Engineer: The target is bacterial GDP-mannose pyrophosphatase, with this sequence: MKSDAFGVRASRSVYRGRILDVHEDTVRLPNGSEDVLEIVRHRGAAAVLPLYGPEDCQAGTGPDVVLLRQYRYAAGGTLWEAPAGKLDEGEAPESCAARELEEEAGIKASRLIPVTTLLTTPGFSDERVHLFLATGLQEGRQALEEHEVIECHRMPLAKAVALVLSGDIVDGKTVSLVLMAAIAPAVWGG

The starting minibinder is: SKERMRRQIKYWKGFLENLGEFLKEIMGYNTESITVIQTEDSAILVLHAINKKGKKLDFPVFL

Folding the sequences together gives this model.
Amino acid sequence: MKSDAFGVRASRSVYRGRILDVHEDTVRLPNGSEDVLEIVRHRGAAAVLPLYGPEDCQAGTGPDVVLLRQYRYAAGGTLWEAPAGKLDEGEAPESCAARELEEEAGIKASRLIPVTTLLTTPGFSDERVHLFLATGLQEGRQALEEHEVIECHRMPLAKAVALVLSGDIVDGKTVSLVLMAAIAPAVWGG
Amino acid sequence: SKERMRRQIKYWKGFLENLGEFLKEIMGYNTESITVIQTEDSAILVLHAINKKGKKLDFPVFL
């Protein structure tokens, strides 16, 4: 009965640019009807929140996180973001998280802890962002691309939580990671 | 171990105290107290706060 189940019956490429890959998919829906859905296809990404635990902080001050100030034209300015980037071809999400952490923040981590896979905009995109926490942080080598406008900031996790609550942090993957790190420390050994 | 849990409670109580200070600084909240609910193997710490409009808000940490 597989041919009568939900799913794609046809797909038409509408636009393929440097960033976007847009299709119209003819889909059989769970109620039996068909519709043509506009879908932005995405190869996936990883995001990682680096955490400094008690051993890396003054007594009574931690834990700390590292967040980026990153310019995003589509958002109208600069946002607080966890280090993140797209998967390379054939790249495992954990490898991507480690690579992007070093490239964007100059940090190596001895431990990457998977948290969840975030669906960012399921209403029109299949984008999946694999979320990680990182501990055992050591100095690495930052390697920004020419067009990247990024500043690295180490701050108390408590401050990051307050910035989420105030609406100063609004990036979905970053909100998710900050709150997960704070609410359930056992996940990352905090 | 009971000693490890006591150390974790002390550490994360400090975290919630710091959160309260940032909530006051950034959002104008007032923090009232921290409740610790402990079993043999776990704990829940709750920061009790009040926003500018007088609404009570709780911020938990699960150990």

Analyst: All structures and changes in binding here are computed predictions, not measurements.

Engineer: The first trial is Phe15Tyr, in the binder's first helix. Phe15 rests against the target's Leu157, Ala158 and Ala182. What does adding a hydroxyl do?

Analyst: Predicted affinity increases, so Tyr15 is carried forward. The ring stays with Leu157 and Ala158 but trades Ala182 for Pro63, in a target loop. Elsewhere, the binder's Arg4 gains a hydrogen bond to the backbone of the target's Gly190, while binder Trp12 loses its packing there. These mixed changes don't single out a cause.

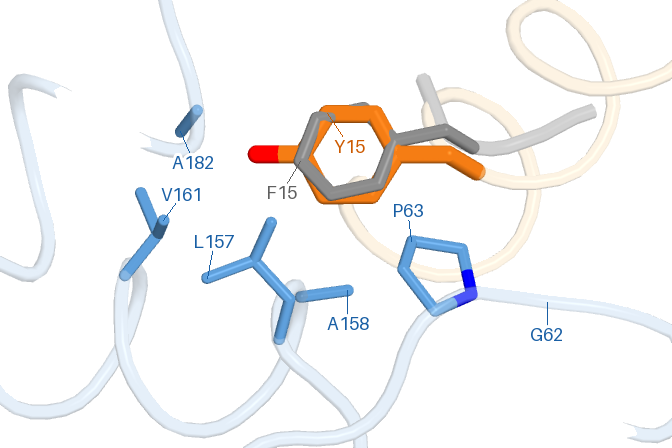
Phe15Tyr near the target's Pro63, Leu157, Ala158 and Ala182, with the old side chain gray, the new one orange and target residues blue. Each close-up shows one of several predicted models, with close polar atoms joined by dashes; the description keeps to bonds found in a majority of the models.

Engineer: Along the same helix, Phe22 lies against the target's Pro156, Ala158 and Lys159. How does Phe22Tyr compare with the best design so far?

Analyst: Predicted affinity is essentially unchanged, and Phe22 stays. Tyrosine meets the same residues, which suggests that the ring does the work and the hydroxyl adds little.

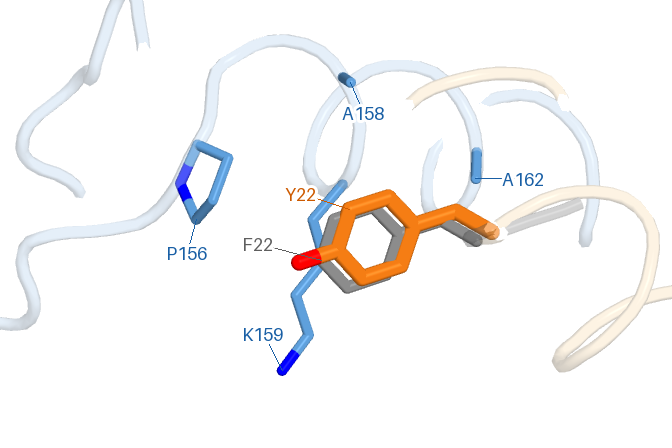
Phe22Tyr beside the target's Pro156, Ala158 and Lys159.

Engineer: What about Leu19Val? The binder's Leu19 touches Ala158 and Val161 on a target helix.

Analyst: The design is much less likely to bind, by the model. Valine keeps Ala158 but no longer reaches Val161. The shorter side chain probably leaves a gap between the helices, and its branching next to the backbone is also less favorable in a helix.

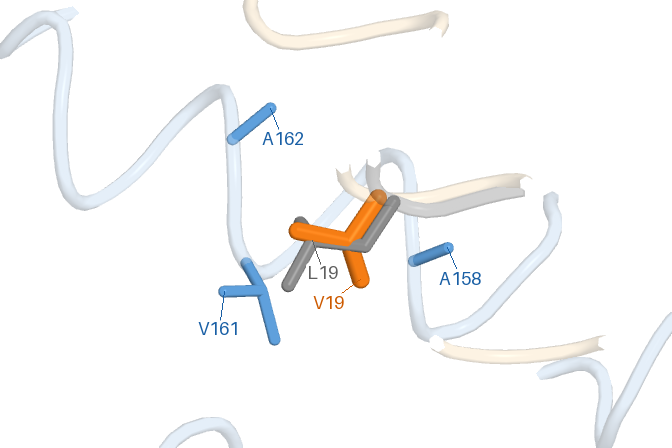
Leu19Val facing the target's Ala158, Val161 and Ala162.

Engineer: Ile26, also in the first helix, contacts the target's Leu163. What happens with Ile26Gln?

Analyst: Predicted affinity is lower. Glutamine only grazes the target's Lys159, Ala162, Leu163 and Ser166. It seems to give up a snug nonpolar contact without finding a hydrogen bond in return.

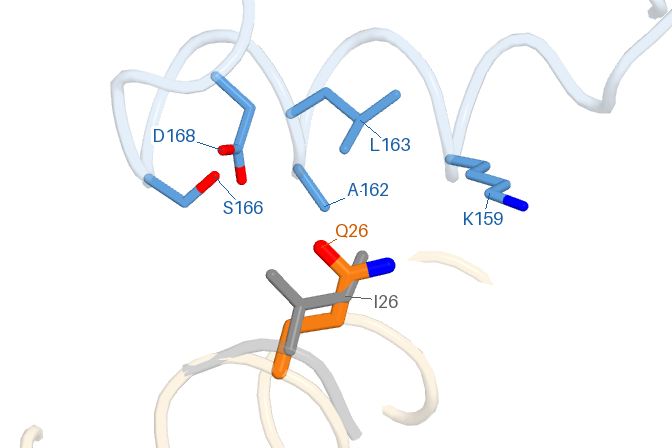
Ile26Gln with the target's Lys159, Ala162, Leu163 and Ser166.

Engineer: Its neighbor Met27 sits against the target's Leu165 and Ser166. How does Met27His fare?

Analyst: Predicted affinity is higher, and the design with Tyr15 and His27 becomes the best design so far. Histidine keeps both contacts and adds a hydrogen bond to the backbone of Leu165. Near the end of a helix, backbone carbonyls often have room for a donor, so a ring that both packs and bonds plausibly suits this spot. Other contacts shift too: binder Gln8 replaces Arg4 in bonding to the target's Gly190, and binder Tyr15 leaves the target's Pro63.

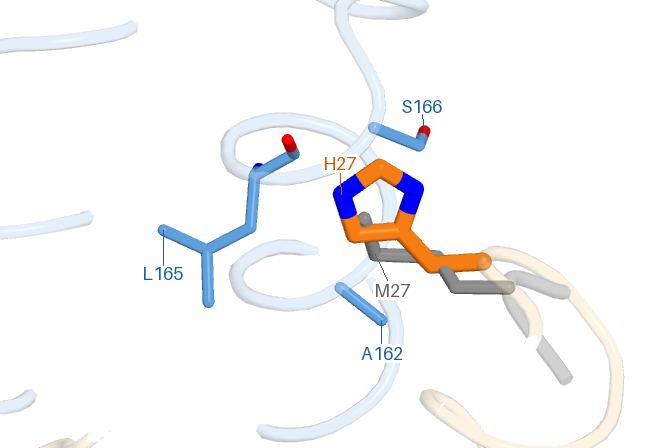
Met27His next to the target's Ala162, Leu165 and Ser166.

Engineer: Suppose the next trial is Phe22Glu, putting an acid where the ring covers the target's Pro156, Ala158 and Lys159.

Analyst: Predicted affinity decreases sharply. Glutamate touches Lys159 and the target's Ala162 but abandons Pro156 and Ala158, and the binder's Leu19 loses its contacts with both alanines. An opposite charge near the lysine apparently cannot replace the ring's broad nonpolar surface.

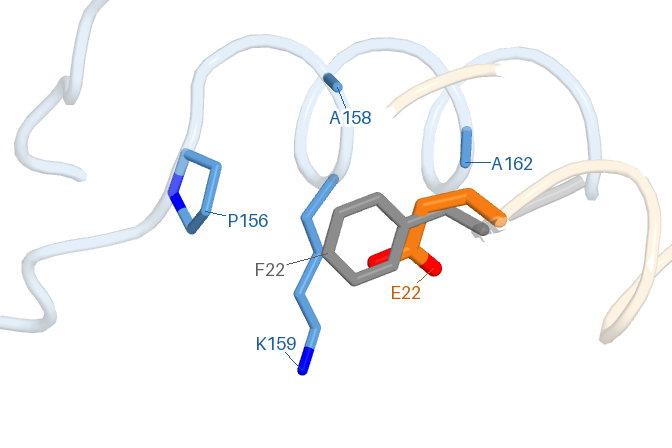
Phe22Glu among the target's Pro156, Ala158, Lys159 and Ala162.

Engineer: Earlier in the helix, Trp12 spans the target's Pro63, Pro185, Trp188 and Gly190. What does Trp12Leu do?

Analyst: It makes the design far less likely to bind, by the model. Leucine retains only Pro185, and the binder's Gln8 loses its hydrogen bond to Gly190. Although still hydrophobic, leucine is probably too small to bridge the Pro63 loop and the end of the target chain as the indole does.

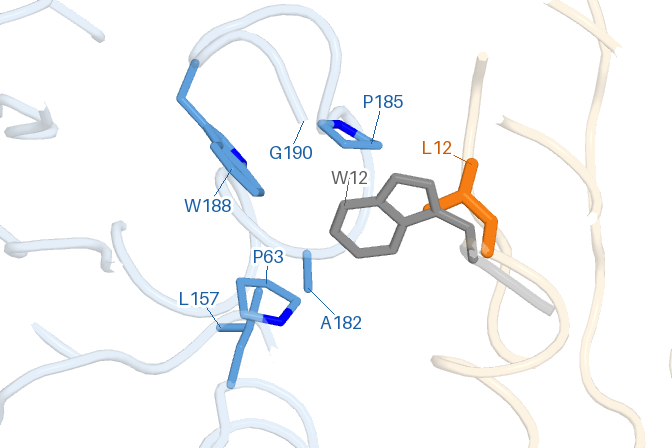
Trp12Leu with the target's Pro63, Pro185, Trp188 and Gly190.

Engineer: Back at Ile26, which leans on the target's Leu163, what comes of Ile26Val?

Analyst: Predicted affinity is much lower. Valine loses Leu163 and merely brushes the target's Ser166. On the binder's third strand, Leu57 also parts from the target's Leu165, and Phe59 from its Val161 and Leu179. Removing a single carbon seems to cost the reach this position needs and to unsettle packing farther away.

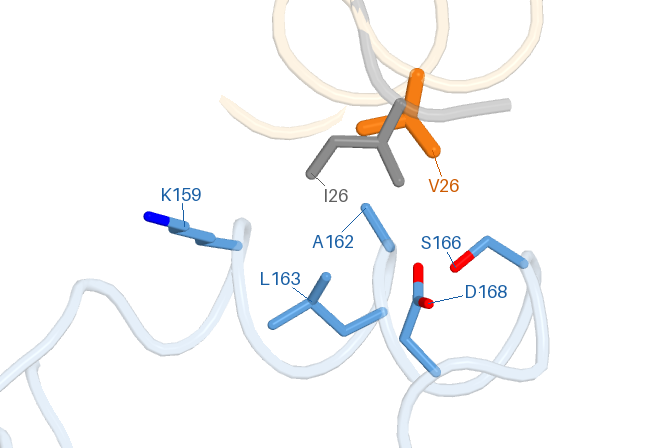
Ile26Val near the target's Leu163 and Ser166.

Engineer: And Phe22Asp? That again replaces the ring lying over the target's Pro156, Ala158 and Lys159.

Analyst: There is a large decrease in predicted affinity. Aspartate touches Lys159 and hydrogen bonds to its backbone, but leaves Pro156 and Ala158. As with glutamate, the lost nonpolar coverage likely outweighs the polar contact.

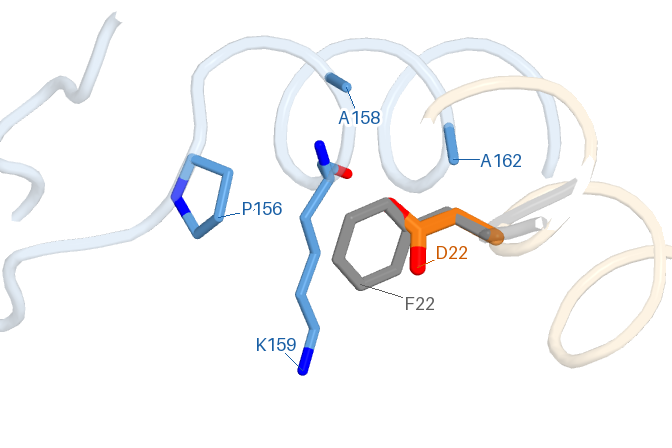
Phe22Asp alongside the target's Pro156, Ala158 and Lys159.

Engineer: In the binder's third strand, Leu57 touches the target's Leu165. What is the result of Leu57Gly?

Analyst: Predicted affinity decreases steeply. Glycine makes no lasting contact with the target. The binder's Leu19, Leu23 and Phe59 also lose contacts with the target's Ala162, Leu165 and Val161, respectively. Leu57 probably supports a shared hydrophobic cluster, and glycine's flexibility may weaken the strand as well.

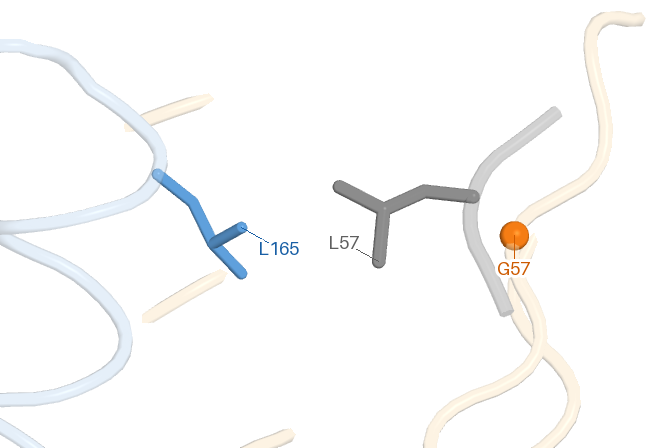
Leu57Gly opposite the target's Leu165.

Engineer: Asn18, in the first helix, has only glancing contact with the target's Gly60 and Ala158. How does Asn18Phe turn out?

Analyst: By the model, the design is much less likely to bind. The ring does settle against the target's Thr61, Pro156 and Ala158, and the binder's Tyr11 picks up the target's Gly62, so the contacts don't explain the loss. Touching more of the target need not mean fitting it better.

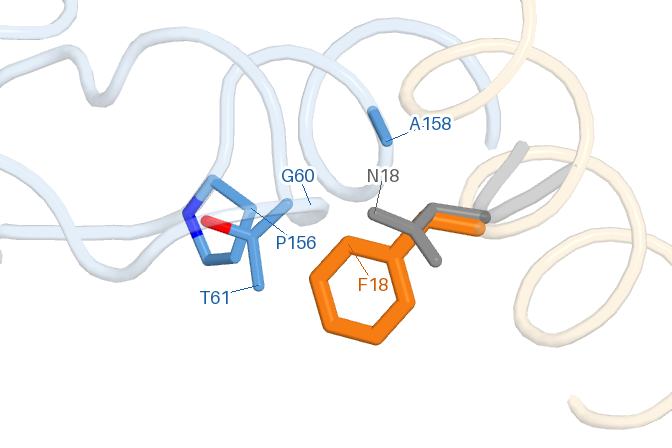
Asn18Phe near the target's Gly60, Thr61, Pro156 and Ala158.

Engineer: What about Phe22His, a different ring in place of the one against the target's Pro156, Ala158 and Lys159?

Analyst: Predicted affinity is lower, though the drop is smaller than with either acid. Histidine holds Ala158 and Lys159 but misses Pro156. A smaller, more polar ring seems to cover only part of the patch that phenylalanine and tyrosine both span.

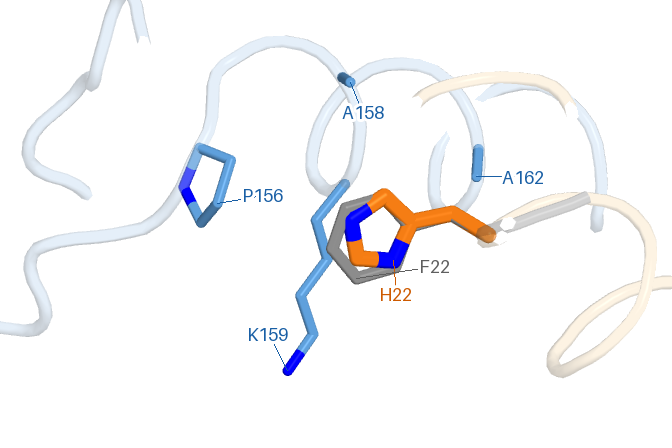
Phe22His with the target's Pro156, Ala158 and Lys159.

Engineer: On the third strand, Phe62 lies against the target's Ile183, and their backbones share a hydrogen bond. What does Phe62Met change?

Analyst: Predicted affinity decreases greatly. Methionine preserves both interactions, so the local contacts don't account for it. Farther off, the binder's Leu23 and Leu57 lose the target's Leu165, and binder Phe59 loses the target's Val161. The rigid phenyl ring may help seat the strand in a way a flexible chain cannot.

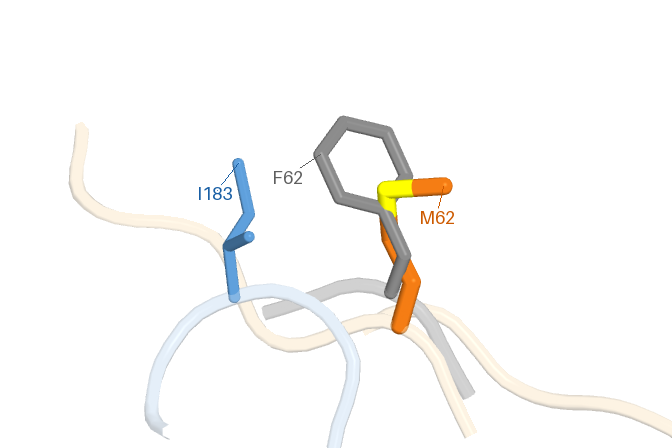
Phe62Met beside the target's Ile183.

Engineer: In the best design so far, Tyr15 touches the target's Leu157 and Ala158. What happens with Tyr15Phe, which restores the starting residue?

Analyst: Predicted affinity increases, so Phe15 is carried forward with His27. The ring keeps both contacts and regains the target's Ala182. The opposite substitution was favored earlier, but that was with Met27, when tyrosine reached the target's Pro63. With His27 present it had lost that contact, so the preference may depend on the rest of the binder. The contacts don't establish that explanation.

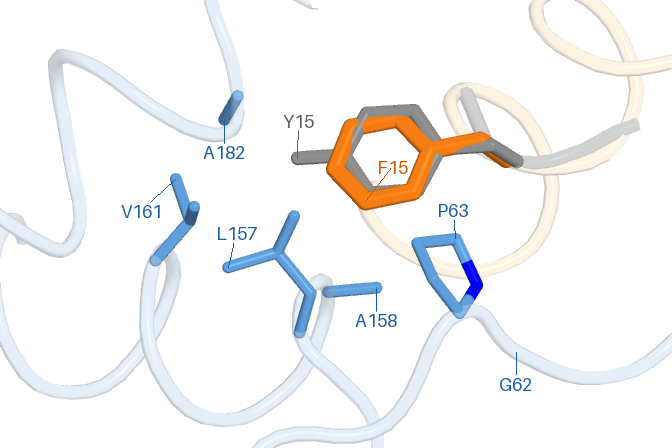
Tyr15Phe among the target's Pro63, Leu157, Ala158 and Ala182.

Engineer: How about Phe62Tyr? The phenylalanine there still has its side-chain contact and backbone hydrogen bond with the target's Ile183.

Analyst: Predicted affinity is far lower. The model cannot place this binder on the target reliably, so there are no new contacts to interpret. Together with the methionine result, this hints that the position needs phenylalanine's particular shape and nonpolar character.

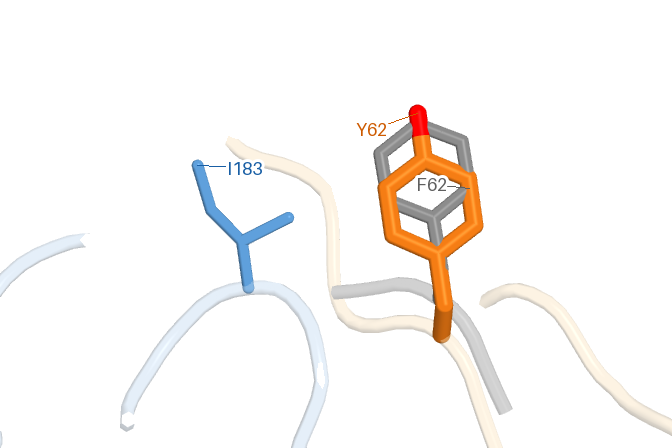
Phe62Tyr with the target's Ile183.

Engineer: And Ile26Met, an unbranched chain where isoleucine meets the target's Leu163?

Analyst: The design is less likely to bind, by the model. Methionine keeps Leu163 and adds the target's Ala162, but the binder's His27 loses its hydrogen bond and packing with the target's Leu165, and binder Phe59 leaves Leu165 too. Given the glutamine and valine results, isoleucine seems to offer both the reach and the shape that keep its neighbors in place.

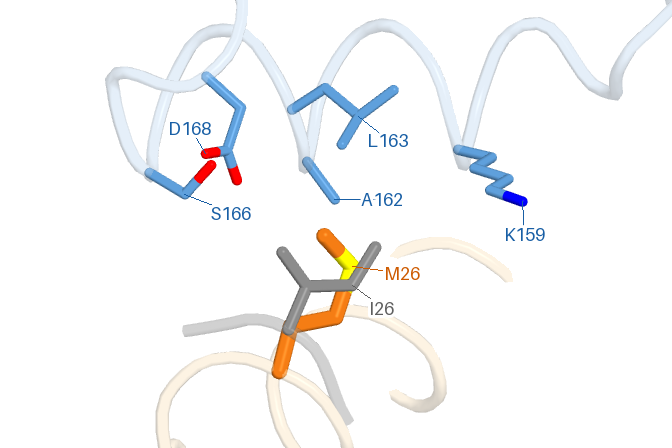
Ile26Met near the target's Ala162, Leu163 and Ser166.

Engineer: Which design comes out best overall?

Analyst: The one from the Tyr15Phe trial. With position 15 restored, it differs from the start only by Met27His, yet its predicted affinity is much higher, and the model is confident in its interface.

Its sequence is: SKERMRRQIKYWKGFLENLGEFLKEIHGYNTESITVIQTEDSAILVLHAINKKGKKLDFPVFL

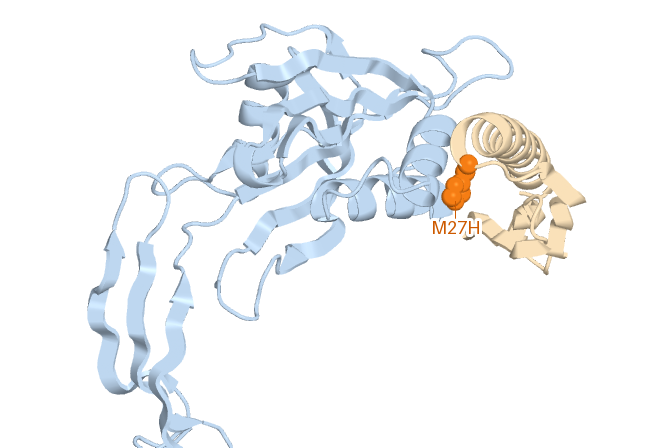
The whole final complex, with the target pale blue, the binder pale orange and the substituted His27 side chain as orange spheres.

Engineer: So what does this target want from a binder?

Analyst: The predictions favor close, mostly nonpolar packing from the binder's first helix and third strand. On the helix, they favor a large aromatic at 12 to span the target's Pro63, Pro185 and Trp188, and a ring at 15 against its Leu157 and Ala158, with phenylalanine preferred alongside His27. Leucine at 19 reaches the target's Val161, phenylalanine or tyrosine at 22 covers its Pro156, and isoleucine at 26 fits its Leu163. The polar substitution that lasts is histidine at 27, which bonds to the backbone of the target's Leu165 while keeping the packing.

On the strand, they favor leucine at 57 against the target's Leu165 and phenylalanine at 62 against its Ile183. Binder Tyr11, Leu23, Phe59 and Val61 add packing and Gln8 a hydrogen bond, though none is varied here. The predictions argue against shrinking the side chains at 12, 19, 26 or 57, putting acids or histidine at 22, adding a bulky ring at 18, or assuming that a similar residue will serve at 26 or 62.